Target sequence, a MerR family transcriptional regulator from Nannocystis: MSFPLTTEELAKMANLTVPTIREWRRLGLFVGIKTTKKGGSGGVRILWAASAADRVAEIVKLKGEGWGTDALREKFAAEARAWQNG

Starting antibody Fv: VH: EVQLVQSGAEVKKPGSSVKVSCKASGGTFRNLVISWVRQAPGQGLEWMGVIYIKVDLTNYAQKFQGRVTITADESTSTAYMELSSLRSEDTAVYYCARGRGLFLSFLSWGQGTLVTVSS VL: NFMLTQPHSVSESPGKTVTISCTRSSGSIGSSFVQWYQQRPGSAPTTVIYEDKKRPSGVPDRFSGSIDSSSNSASLTISGLKTEDEADYYCQSSAGGIFNVVFGGGTKLTVL

The site is mostly helical, with a hydrophobic patch around target M13, A14, A53 and A57 and charged residues such as E9, D54 and K61 nearby. Binder residues are marked HC (heavy chain) or LC (light chain) and numbered sequentially along each chain. Every structure, and every gain, loss or lack of change, is a computational estimate rather than a measurement.

## Variant 1

Problem: What does LC S32D in CDR-L1 do?

Solution: Predicted binding is weaker, so the starting design stays. The serine only grazes target K61. Aspartate could in principle pair with that lysine, but the variant has no reliable pose, leaving the loss unexplained.

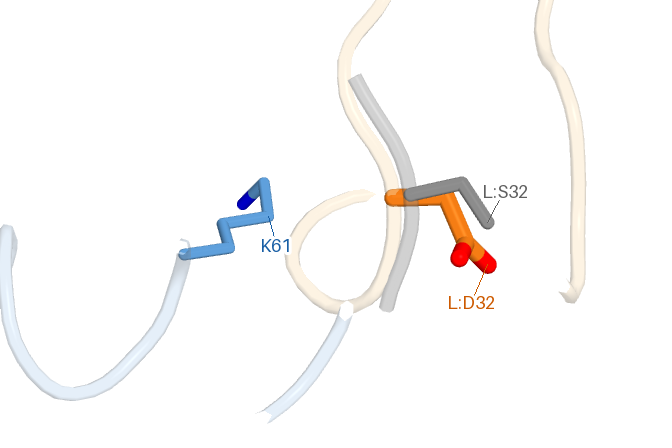
LC S32D on the earlier design's pose, with the old side chain gray, the new one orange and target K61 blue. In every panel, a dashed line is a polar contact in that particular model; a bond that most other predictions lack is treated as absent in the text.

## Variant 2

Problem: How do HC G101M and L102F in CDR-H3 fare with LC G30Y in CDR-L1?

Solution: The calculation disfavors them, and they are dropped. HC G101 skims target M13, HC L102 sits in the hydrophobic patch, and the LC G30 backbone hydrogen-bonds to target K61. Larger residues may crowd these places, though their placement is uncertain.

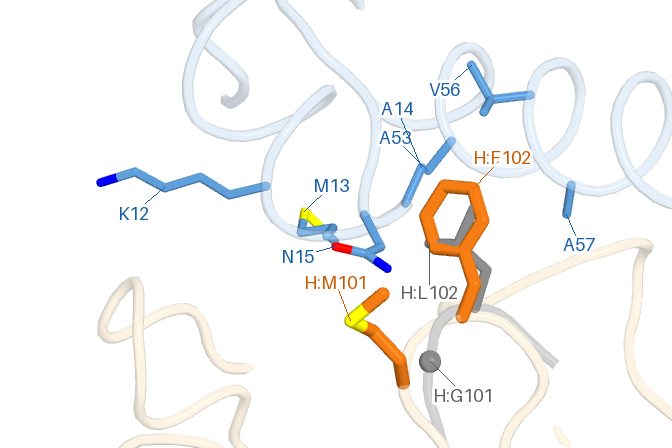
HC L102F and G101M near target M13, A14 and A57.

## Variant 3

Problem: What follows from HC V55K in CDR-H2 with LC S31Q and F33W in CDR-L1?

Solution: Predicted binding is far weaker, and nothing is kept. HC V55 lies against target E9 and M13, LC F33 rests on target K61, and LC S31 brushes target E58 and K61. No dependable pose emerges; disrupted nonpolar packing is one possible cause.

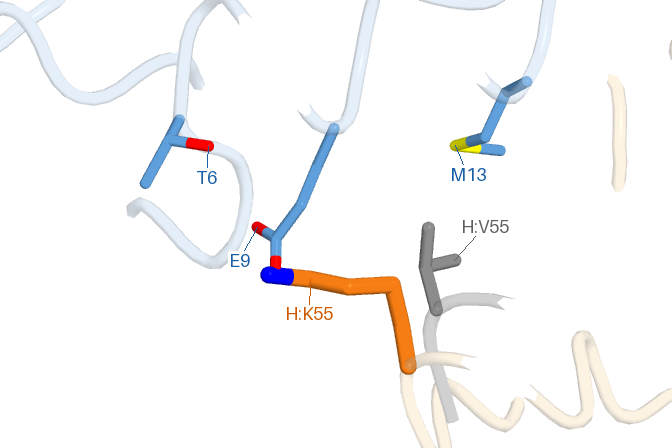
HC V55K on the earlier pose, beside target T6, E9 and M13.

## Variant 4

Problem: What is the effect of HC L57W in CDR-H2 with LC I98S in CDR-L3?

Solution: The pair is favored by the calculation and gives the best design so far. Tryptophan keeps target M13 and trades P4 for L5. Serine gives up target A53 but retains the backbone hydrogen bond to D54, which needs no particular side chain. Meanwhile HC V55 gains target K12, and LC F99 loses target A50. Either replacement could be responsible.

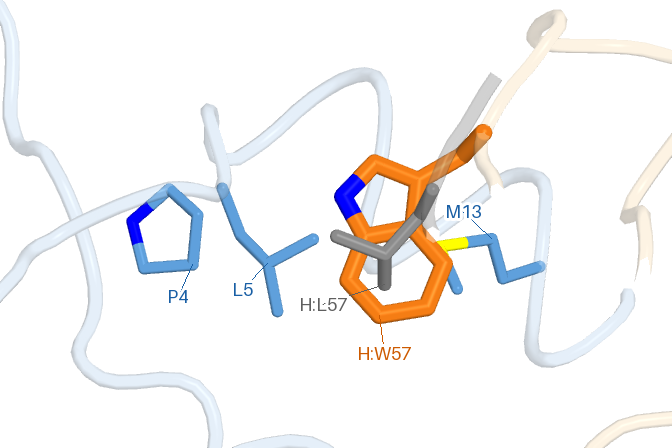
HC L57W with target P4, L5 and M13.

## Variant 5

Problem: How does HC Y52R in CDR-H2 fare with HC L102T and LC F33M?

Solution: The set is computed to be very unfavorable and is discarded. It removes aromatic rings from target M13 and K61 and puts a polar residue where leucine meets the hydrophobic patch. Poorer nonpolar packing is plausible, but the new contacts cannot be established.

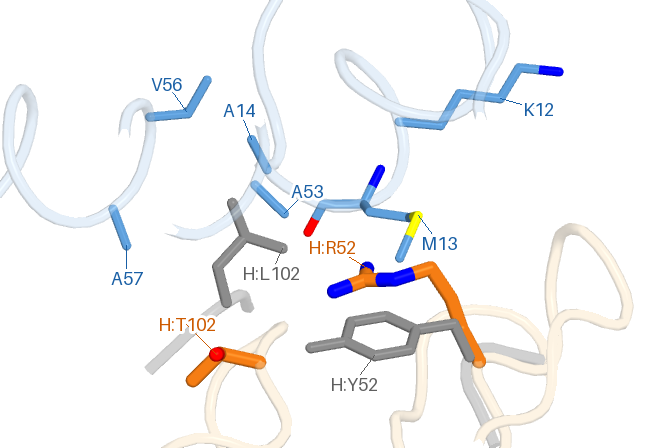
HC L102T and Y52R on the earlier pose, near target M13, A14 and A57.

## Variant 6

Problem: What happens with HC L32Y in CDR-H1 plus HC W57I and N59M in CDR-H2?

Solution: Predicted binding is stronger, and all three carry forward. Isoleucine holds target L5 and exchanges M13 for E9. Methionine reaches target A50, whereas asparagine has no lasting contact, so the nonpolar interface may benefit from extending here. HC position 32 makes no stable contact either way.

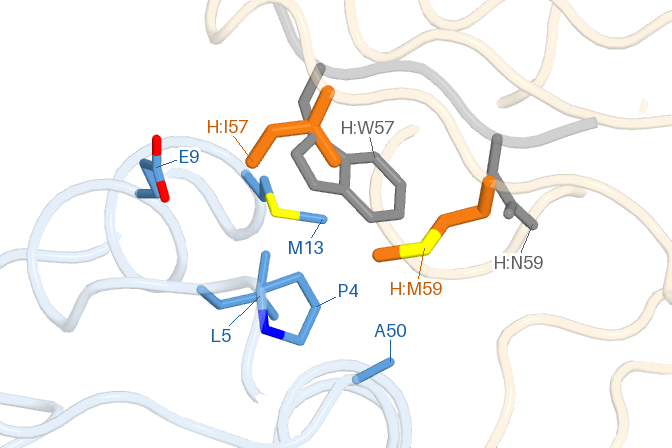
HC W57I and N59M with target L5, E9, M13 and A50.

## Variant 7

Problem: How do HC I57Y, HC L102F and LC S31H compare with the best design so far?

Solution: They are disfavored by the calculation and left behind. Tyrosine gains target P4 and M13 but loses E9, while phenylalanine meets the same residues as leucine. Histidine adds hydrogen bonds to target E58 and K75, and HC K54 loses one to target N15. The added contacts may fail to offset a poorer steric fit.

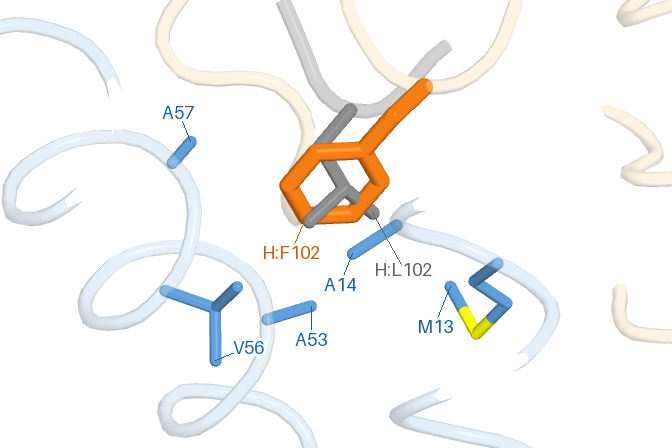
HC L102F among target M13, A14, A53, V56 and A57.

## Variant 8

Problem: What does LC A95G in CDR-L3 do?

Solution: This replacement is computed to be favorable and is kept. Both residues only skim target D54. Elsewhere, HC I57 gains target M13, and HC K54 loses its hydrogen bond to target N15. Local contacts do not explain the gain; glycine may let the loop settle differently.

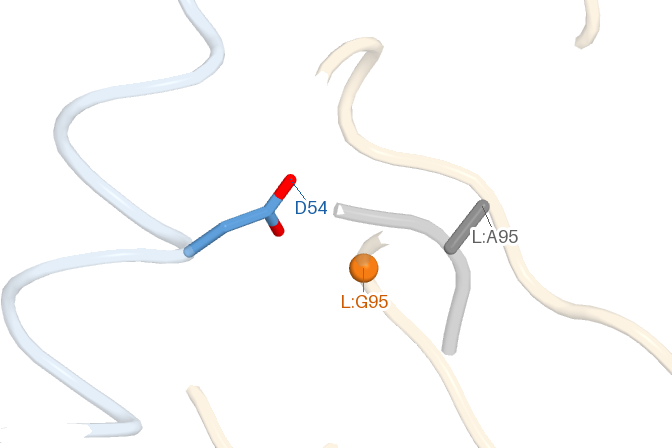
LC A95G beside target D54.

## Variant 9

Problem: What results from HC L102W with LC S31Y?

Solution: Predicted binding is much weaker, so variant 8 stands. Leucine fits against the hydrophobic patch and serine against target E58. The rings may be too bulky, although no trustworthy pose confirms this.

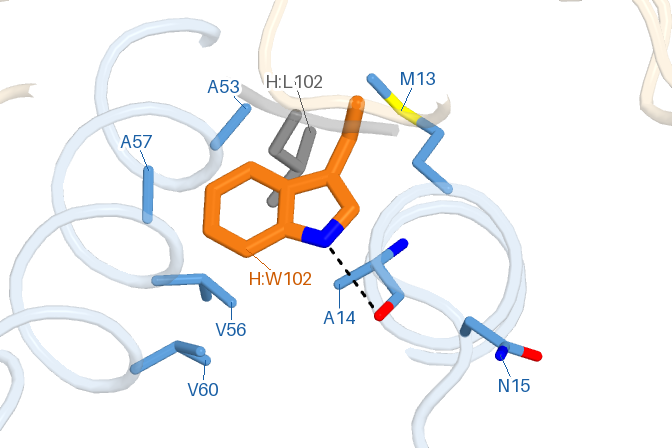
HC L102W near target M13, A14, A57 and V60.

## Variant 10

Problem: How do HC Y52R, HC L102Y and LC S32G fare together?

Solution: The calculation strongly disfavors them, and none is retained. Beforehand, HC Y52 and L102 both cover target M13, while LC S32 hardly reaches target K61. The new pose is uncertain, but charge and bulk may suit the methionine's surroundings poorly.

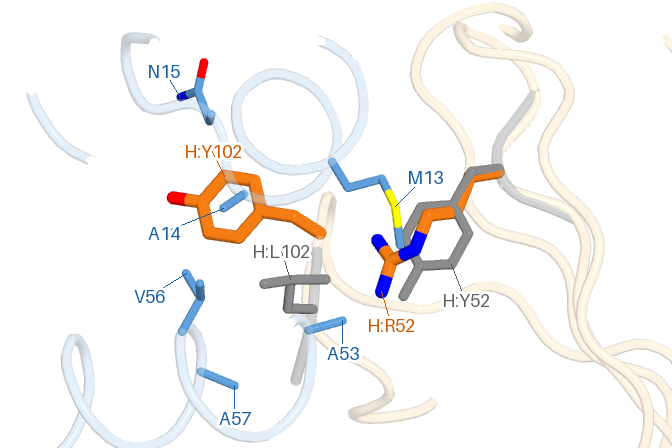
HC L102Y and Y52R on the earlier pose, near target M13, A14 and A57.

## Variant 11

Problem: What is the effect of HC K54F in CDR-H2?

Solution: Predicted binding is essentially unchanged, and variant 8 remains the best design so far. Lysine has no persistent contact, whereas phenylalanine lies against target K12 and M13. That extra packing brings no evident benefit.

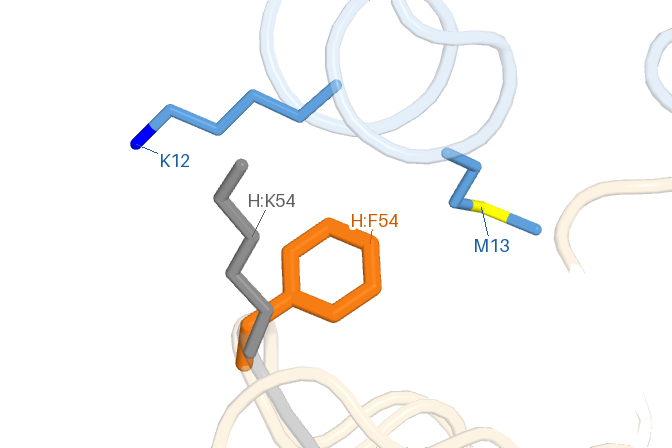
HC K54F with target K12 and M13.

## Variant 12

Problem: What follows from HC I57F with HC G101R and F103L in CDR-H3?

Solution: The combination is computed to be highly unfavorable and is dropped. HC I57 contacts target L5, E9 and M13, HC G101 grazes target M13, and HC F103 covers target A57 and V60. Without a reliable new pose, crowding and lost packing remain guesses.

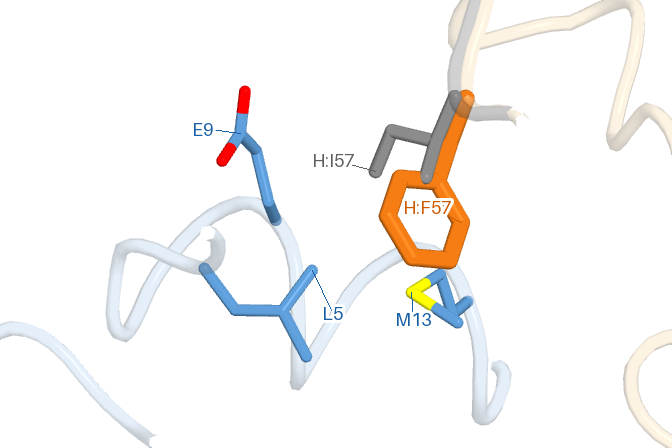
HC I57F on the earlier pose, with target L5, E9 and M13.

## Variant 13

Problem: What does LC G95Y do?

Solution: Predicted binding weakens, so glycine stays. Tyrosine presses against target D54 and A57, where glycine scarcely meets D54. Accommodating the ring may cost more than those contacts return.

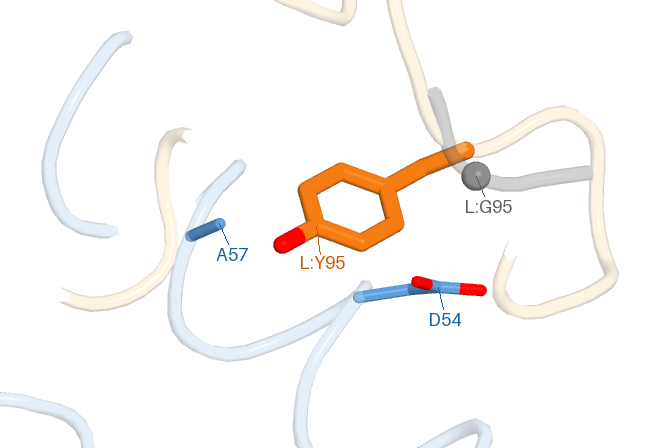
LC G95Y with target D54 and A57.

## Variant 14

Problem: How do HC I53P and K54F in CDR-H2 fare with HC L102V?

Solution: The calculation favors the set, which carries forward. Valine keeps target M13, A14 and A57 while releasing A53 and V56. Phenylalanine again meets target K12 and M13, and HC I57 loses target M13. Proline, like isoleucine before it, makes no stable contact. Since HC K54F alone is neutral, the gain may involve valine's compactness, proline's loop shaping or their combination with the ring.

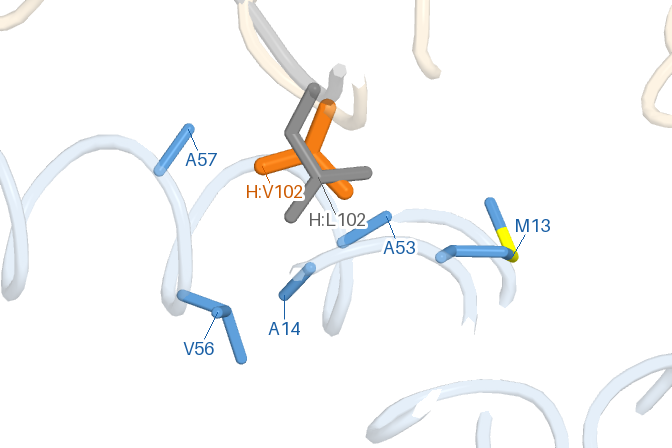
HC L102V among target M13, A14, A53, V56 and A57.

## Variant 15

Problem: What is the effect of LC G95I?

Solution: It is computed to be unfavorable and is not kept. Both residues merely brush target D54, so contacts offer no explanation. Glycine outperforms alanine, tyrosine and isoleucine here, suggesting a need for room or backbone freedom.

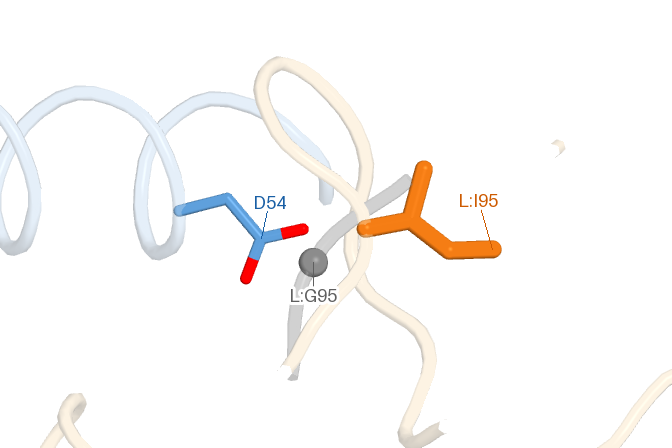
LC G95I beside target D54.

## The resulting design

Variant 14 is the overall best, with far stronger predicted binding than the start and a confidently modelled interface. It carries HC L32Y, I53P, K54F, L57I, N59M and L102V, plus LC A95G and I98S.

Its sequence: VH: EVQLVQSGAEVKKPGSSVKVSCKASGGTFRNYVISWVRQAPGQGLEWMGVIYPFVDITMYAQKFQGRVTITADESTSTAYMELSSLRSEDTAVYYCARGRGVFLSFLSWGQGTLVTVSS VL: NFMLTQPHSVSESPGKTVTISCTRSSGSIGSSFVQWYQQRPGSAPTTVIYEDKKRPSGVPDRFSGSIDSSSNSASLTISGLKTEDEADYYCQSSGGGSFNVVFGGGTKLTVL

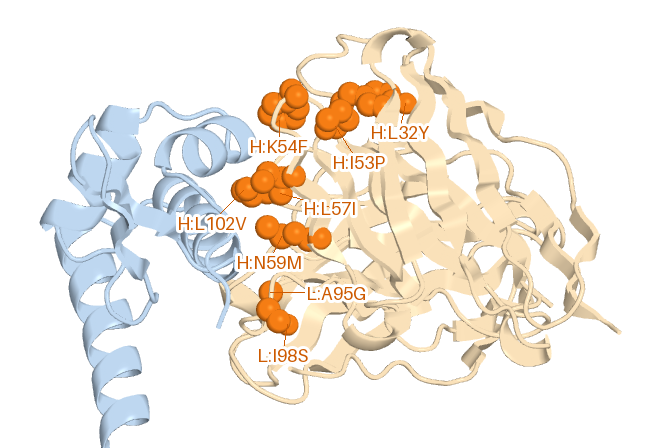
The final complex, with the target pale blue, the binder pale orange and side chains that differ from the start as orange spheres.

## What this target wants

The predictions favor nonpolar coverage of target M13 and A57, using aromatic HC Y52 and F103 around a compact aliphatic residue at HC 102, with a ring tolerated at HC 54. Hydrophobic HC V55, I57 and M59 extend the interface toward target L5, E9 and A50. At target K61, LC F33 supplies packing, LC G30 a backbone hydrogen bond and LC D52 a salt bridge. LC F99 covers target A50 and A53 while its backbone bonds to D54, and glycine is preferred at LC 95.

The calculations argue most directly against larger residues at LC 95 and aspartate at LC 32. Aromatics or threonine at HC 102, arginine at HC 52, and larger residues at HC 101 or LC 31 also look unpromising, though each appears only alongside other replacements.